# Side-chain swaps in a minibinder for a DUF5808 protein

The target was a DUF5808 domain-containing protein from the Terrabacteria group.

Target sequence: MKKSSTIIGLGAVAAVGAAVASELRKPAEERTWQGKLGGVVPYDFRPPTTDRLRERMWAPDDDAIVKPHVFGVGWTVNVGRLARKAGVA

Starting binder sequence: SKKALLLIYRRAQFAEIDGKIKGVEKEIKFLEGMPDGKAVTEMISALKMVLRNYKRTRKLMKKVFAKLLN

Here is the predicted structure of the unmutated complex.
Amino acid sequence: MKKSSTIIGLGAVAAVGAAVASELRKPAEERTWQGKLGGVVPYDFRPPTTDRLRERMWAPDDDAIVKPHVFGVGWTVNVGRLARKAGVA
Amino acid sequence: SKKALLLIYRRAQFAEIDGKIKGVEKEIKFLEGMPDGKAVTEMISALKMVLRNYKRTRKLMKKVFAKLLN
Repeated sequence: MKKSSTIIGLGAVAAVGAAVASELRKPAEERTWQGKLGGVVPYDFRPPTTDRLRERMWAPDDDAIVKPHVFGVGWTVNVGRLARKAGVA
Repeated sequence: SKKALLLIYRRAQFAEIDGKIKGVEKEIKFLEGMPDGKAVTEMISALKMVLRNYKRTRKLMKKVFAKLLN
């Protein structure tokens, strides 16, 4: 594994830890296990589904190129829309 | 081509999620070495749930990319 992949993994664990901690600080009945860190960075710890995965990663009819991760913290690329905007993929 | 873009994207996505899985596994092991306590126990339980769902996400990604590349 390359050093950059290891660094990305460590940063992702810190973000995951922070988001998990923010949910655990809430009373149990208020824990939705999805939301935004600091009102900005999205997180979603609900069980993933095929439909949500396609919505976030392969939605060519959706104008949004950058979308929340299916599971975890942060954003991913809607490669379906990116491919359509490139016009050659 | 669309296929070339998908192959590059797939490689990047699996490298990313595999790194996240390894990172969460290490964090769980680190916490398991700490003294027992309610907060530590709750964090370990939550991170194990996160780990299971990362692995489930990886399995779903494998199925979706197989259909997209077929």

Every structure described here, and every gain, loss or lack of change in binding, was estimated by computation rather than measured.

## Around the target's P48 and F71

The first candidate carried the swaps S1P and R56E. The binder's S1 had grazed the target's V88, while R56, on the binder's second helix, lay against the target's P48. Computed binding went down, and the starting design remained the parent sequence. P1 made no lasting contact and E56 still met P48. A carboxylate may suit that nonpolar ring poorly, but either swap could have been responsible.

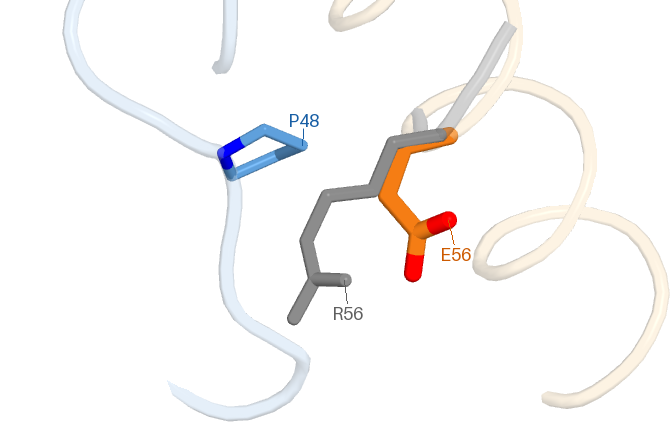
R56E beside the target's P48, with the old side chain in gray, the new one in orange and target residues in blue. Each close-up shows one of several predicted models, with close polar atoms joined by dashes; only those that persist from model to model count as bonds in the text.

L60F, a turn further along helix 2, replaced a leucine resting on the target's P48 and T49. It was predicted to be tolerated, with no clear gain, and was not kept. The phenylalanine also reached the target's T50, so there seemed to be room for a ring but little reward for it.

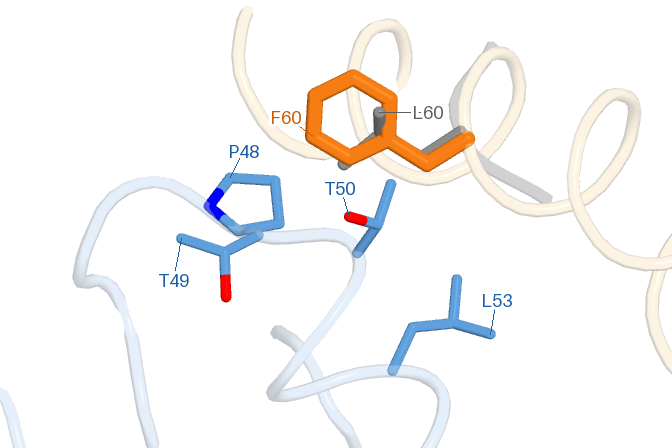
L60F with the target's P48, T49, T50 and L53.

Next came Y54F with L68Q. The binder's Y54 had sat against the target's F71 and G72, and L68 against its W58. Predicted affinity rose, and this candidate became the parent sequence. F54 kept the tyrosine's partners and added the target's V16, while Q68 stayed on W58. Removing a hydroxyl from nonpolar surroundings plausibly helped, although neither swap was tested alone.

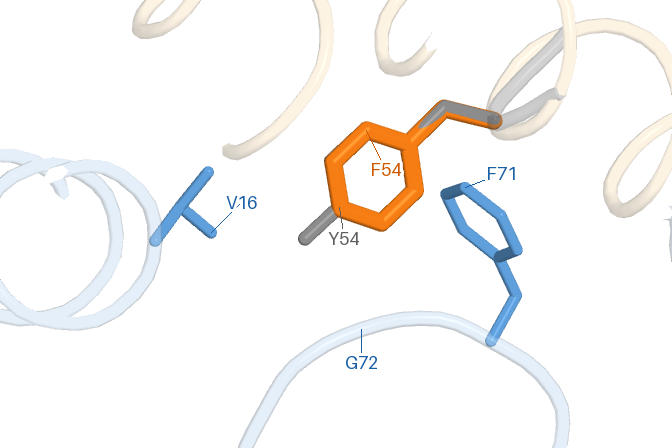
Y54F among the target's V16, F71 and G72.

## Along the target's helices

L5M, V24K and L60S were made together. In the binder's first helix, L5 had contacted the target's L82 and A83, and V24 had brushed its V13; L60 covered the target's P48 and T49. The candidate ranked far worse and was dropped. The binder shifted on the target, with M5 losing steady contact, K24 only skimming V16 and S60 meeting L53. The binder's Y9 also left the target's M57. Serine's inability to replace leucine's nonpolar bulk was one possible cause among several.

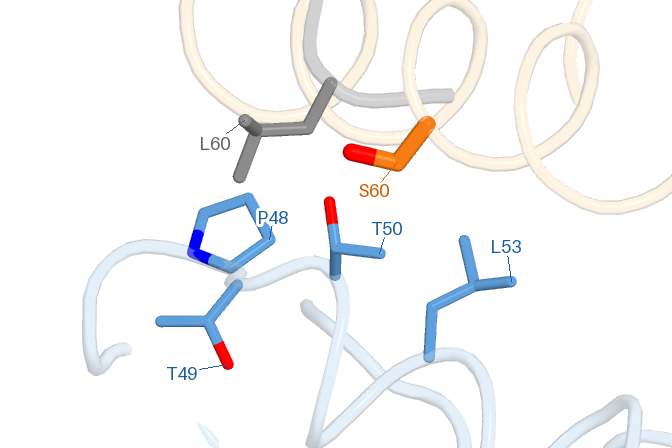
L60S with the target's P48, T49, T50 and L53.

V64M changed a helix 2 valine that touched the target's L53. The swap was predicted to be advantageous and entered the parent sequence. Methionine retained L53 and extended to the target's M57. Since this was the only change, the gain belonged to position 64, probably because a longer, flexible side chain could span more of this hydrophobic patch.

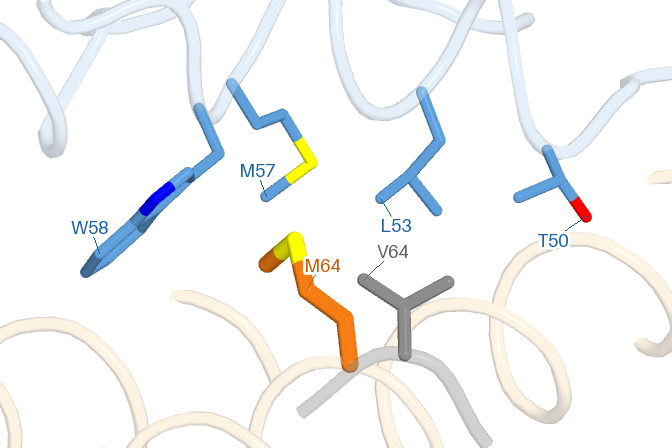
V64M near the target's T50, L53, M57 and W58.

In helix 1, E27M replaced a glutamate lying by the target's V13. Computed binding held level, and the parent sequence stood. Methionine met the same valine, while contacts near the binder's N-terminus rearranged. A more hydrophobic neighbor for V13 apparently offered little.

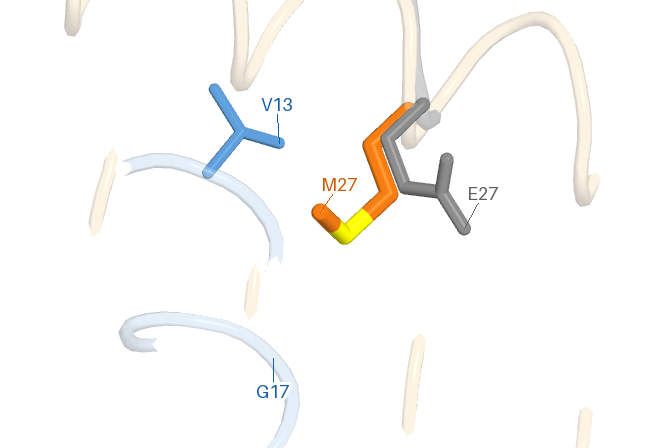
E27M near the target's V13 and G17.

## The target's loops and the helix around V16

N53D put a negative charge where the binder's asparagine lay against the target's P48 and F71. Predicted affinity fell, and the swap was set aside. Aspartate kept both partners, but the binder's M49 lost the target's W33, and its Q68 gained a hydrogen bond to the target's W58. Holding a charge against nonpolar rings may have been costly in this sequence, though the contacts alone did not settle the cause.

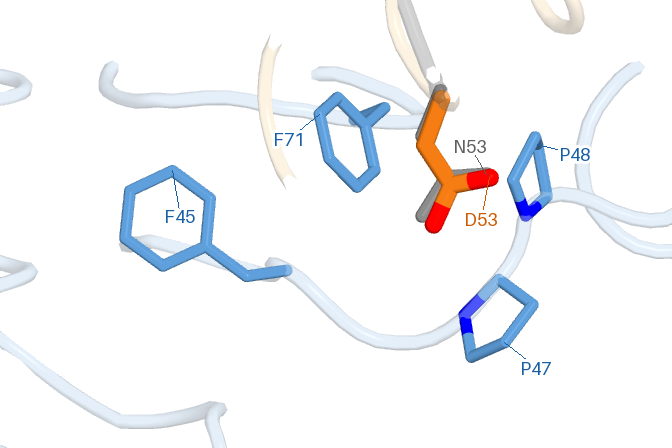
N53D with the target's F45, P47, P48 and F71.

Another candidate paired E16Y with N53L. The binder's E16 had hydrogen-bonded to the target's H69, and N53 again started on P48 and F71. The pair ranked about the same as the parent sequence and was not adopted. Y16 leaned on H69 and hydrogen-bonded to the backbone of F71, while L53 added the target's P47. Losses elsewhere, including the bond from the binder's K20 to H69 and the contact of its F54 with the target's V16, may have offset these additions.

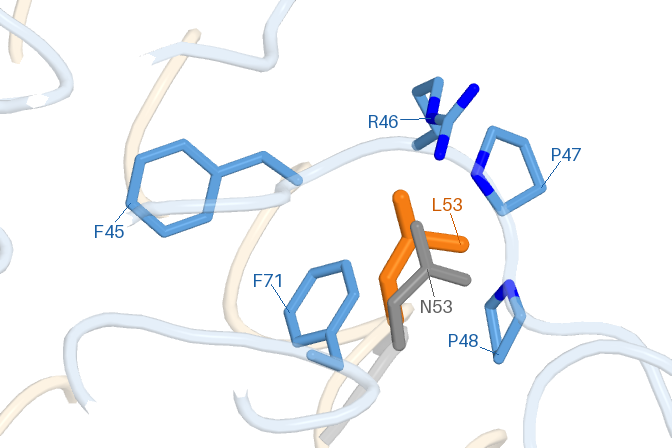
N53L with the target's F45, R46, P47, P48 and F71.

L5E and V50I altered the binder's leucine beside the target's L82 and A83 and its valine on the target's F45 and F71. Predicted affinity stayed flat, so neither was retained. I50 additionally reached the target's V16. E5 had no steady partner, but the binder's L6 moved onto L82 and A83, which suggested that a neighbor could stand in for L5.

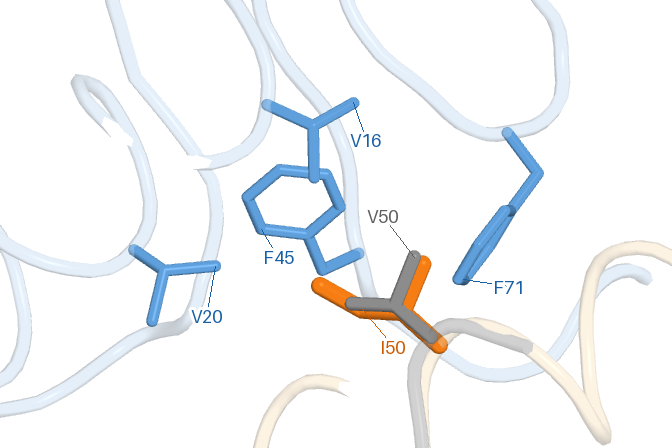
V50I among the target's V16, V20, F45 and F71.

K20N, N53D and R56Y followed as a set. The binder's K20 had touched the target's A12 and hydrogen-bonded to its H69; N53 lay on P48 and F71, and R56 on P48. Computed binding went up, and all three joined the parent sequence. N20 only grazed the target's A12, D53 and Y56 kept their predecessors' partners, and the binder's T57 gained F71. Aromatic rings often sit well against proline, which made Y56 a plausible contributor. Because N53D alone had ranked worse, the benefit probably came from the other swaps or from the combination.

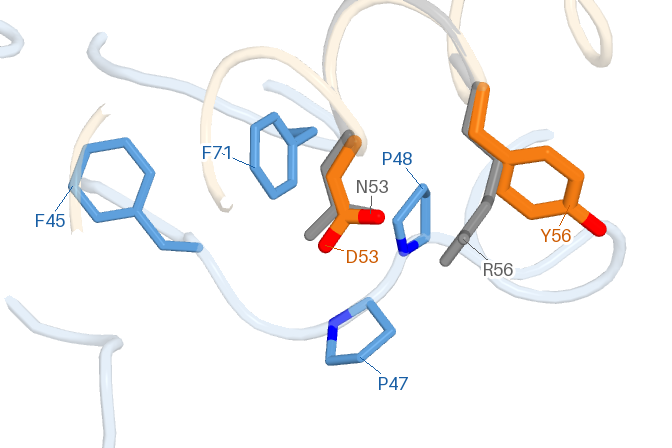
N53D and R56Y with the target's F45, P47, P48 and F71.

## The rim and the patch around the target's M57

E27N was combined with Q68M. The binder's E27 now scarcely reached the target's V13, whereas Q68 both lay against W58 and hydrogen-bonded to it. The swaps were predicted to be tolerated without benefit, and the parent sequence was unchanged. N27 remained marginal, and M68 kept the contact with W58 but not the bond. Nonpolar contact may have compensated for that loss.

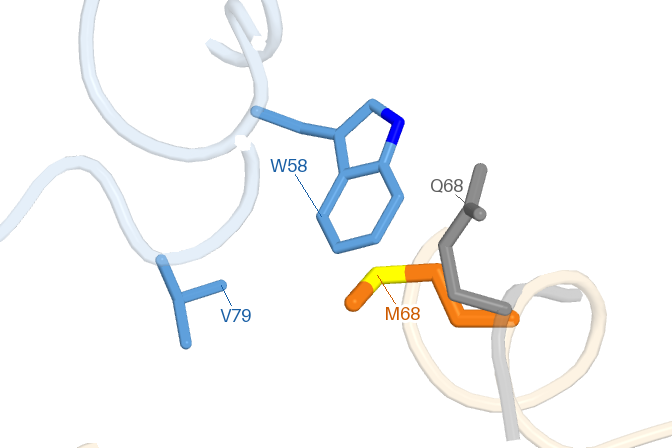
Q68M with the target's W58 and V79.

A12E changed a helix 1 alanine with no stable target contact. It was predicted to be damaging and was discarded. The glutamate found no partner either, and the binder's M43 merely traded the target's A21 for G17. These contacts did not explain the decline; an effect within the binder, where alanine is compact and favors a helix, was possible.

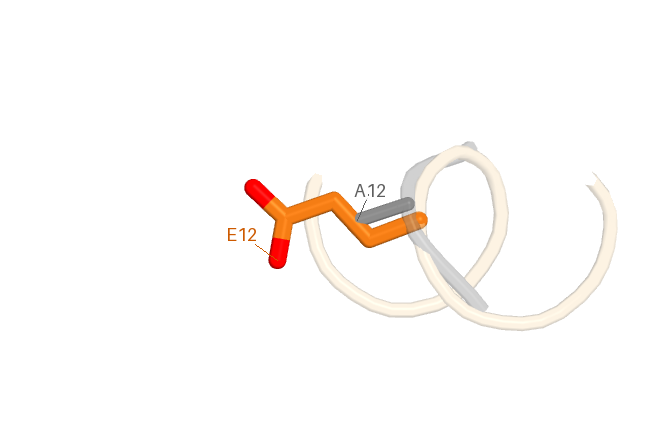
A12E, with no target residue near enough to be drawn.

A12I came with M64V. The binder's A12 was clear of the target, while M64 by now spanned the target's L53, M57 and W58. This candidate ranked worse and went no further. I12 made no steady contact, V64 reached only L53, and the binder's K67 approached the like-charged R54 of the target. The result agreed with the earlier preference for methionine over valine, although I12 could also have contributed.

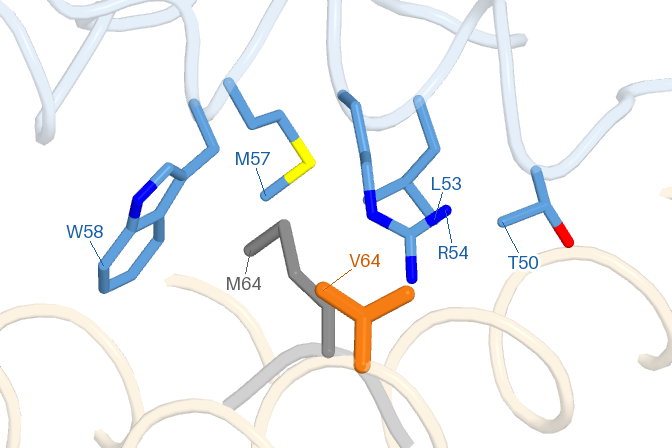
M64V near the target's T50, L53, R54, M57 and W58.

The next swaps were N20M, F54L and M64I. The binder's N20 had skimmed the target's A12, F54 had nestled among its V16, F71 and G72, and M64 had covered L53, M57 and W58. Predicted affinity fell sharply, and the set was rejected. M20 engaged the target's A12, V13 and V16, but L54 retained only F71, and I64 met T50 and L53 without reaching M57 or W58. Thinner packing at these two helix 2 sites likely outweighed anything gained at position 20.

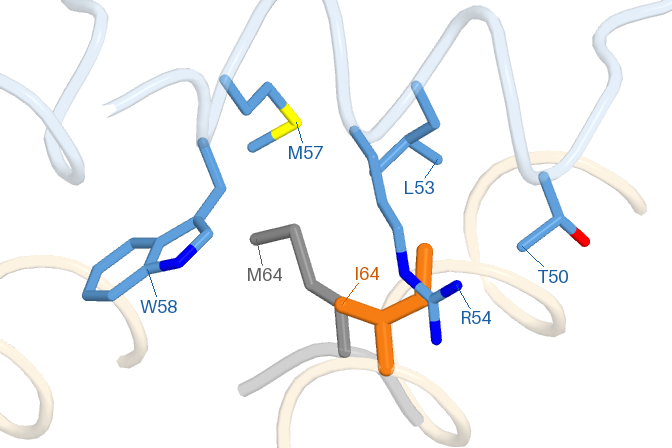
M64I near the target's T50, L53, R54, M57 and W58.

Q13Y, G23K and F65V were introduced together. The binder's Q13 had rested on the target's M57 and hydrogen-bonded to its T76, G23 had barely met V13, and F65 had also lain on M57. Computed binding went down steeply, so the parent sequence stayed. Y13 kept M57 but lost the T76 bond, and K23 contacted V13. V65 lost steady contact, and the binder's M64 slipped off M57 too. Uncovering M57 and breaking the bond were both reasonable explanations, but could not be separated.

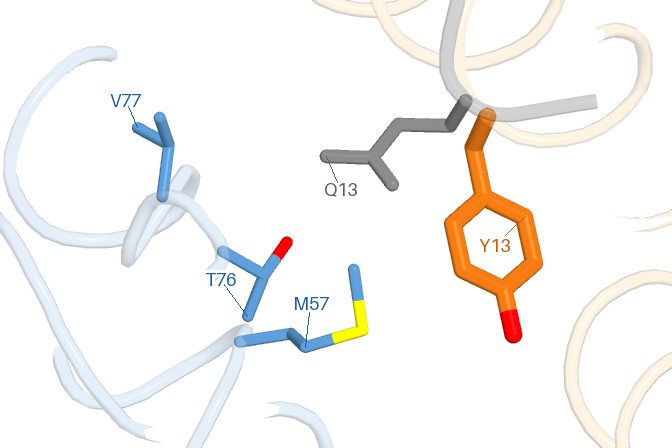
Q13Y with the target's M57, T76 and V77.

E16S and M64L replaced the binder's hydrogen-bond partner for the target's H69 and its methionine across L53, M57 and W58. The pair was predicted to be damaging and was not carried forward. S16 made no lasting contact, and L64 touched only L53. Both side chains were probably too short to reach the partners they lost.

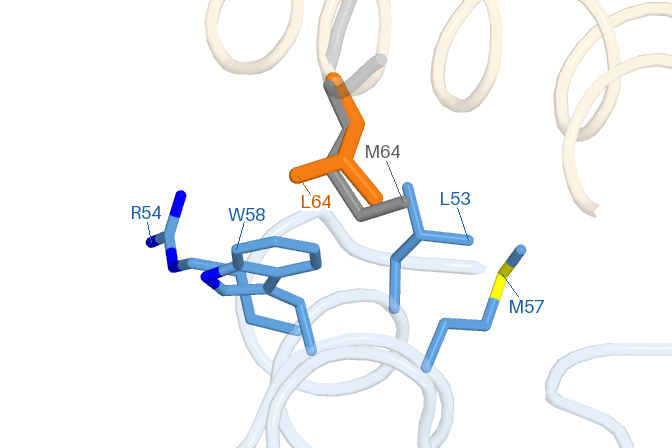
M64L near the target's L53, R54, M57 and W58.

E27M was tried again in the current parent sequence, where the glutamate only brushed the target's V13. Predicted affinity was essentially unchanged, and the swap was left out. Methionine lay against the target's V13 and G17, but extra contact at this edge again seemed to matter little.

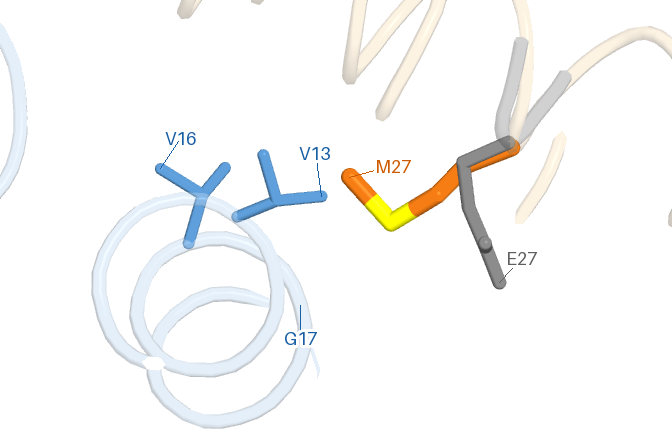
E27M with the target's V13, V16 and G17.

## What the predictions favor

The best design combined K20N, N53D, Y54F, R56Y, V64M and L68Q. It ranked far better than the start, and its interface was predicted with confidence.

Final binder sequence: SKKALLLIYRRAQFAEIDGNIKGVEKEIKFLEGMPDGKAVTEMISALKMVLRDFKYTRKLMKKMFAKQLN

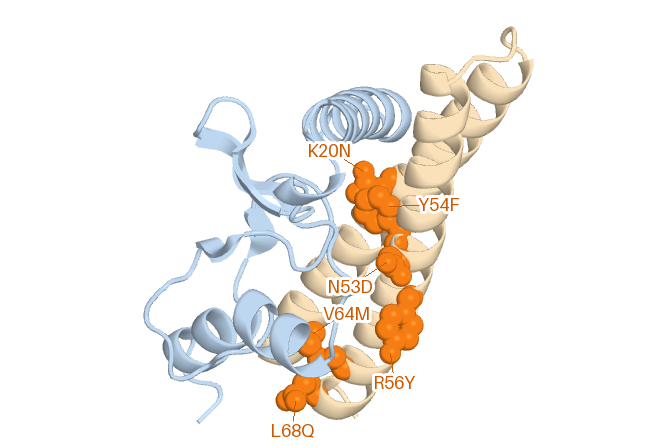
The final complex, with the target in pale blue, the binder in pale orange and side chains that differ from the start as orange spheres.

The predictions favored a largely hydrophobic face on binder helix 2. The best-supported choice was a long, flexible methionine at 64, spanning the target's L53, M57 and W58, with the binder's M61 and F65 also covering M57. An aromatic ring at 54 fitted the target's V16, F71 and G72, with phenylalanine in the best design. The binder's V50 met the target's F45 and F71, and its M43 met V20, A21 and L24. The target's P48 was covered by the binder's D53, Y56, T57 and L60, although aspartate at 53 was unfavorable when introduced alone.

Polar contacts completed the modelled interface: binder Y9 to the backbone of the target's V77, Q13 to T76, E16 to H69 and Q68 to W58. Binder positions 5, 27 and 68 appeared permissive, and added bulk at 50 or 60 brought no evident gain.

The predictions argued against glutamate at binder position 12 and valine at 64. With less certainty, since these swaps came in groups, they also disfavored leucine or isoleucine at 64, smaller side chains at 16, 54, 60 or 65, tyrosine at 13, and glutamate at 56.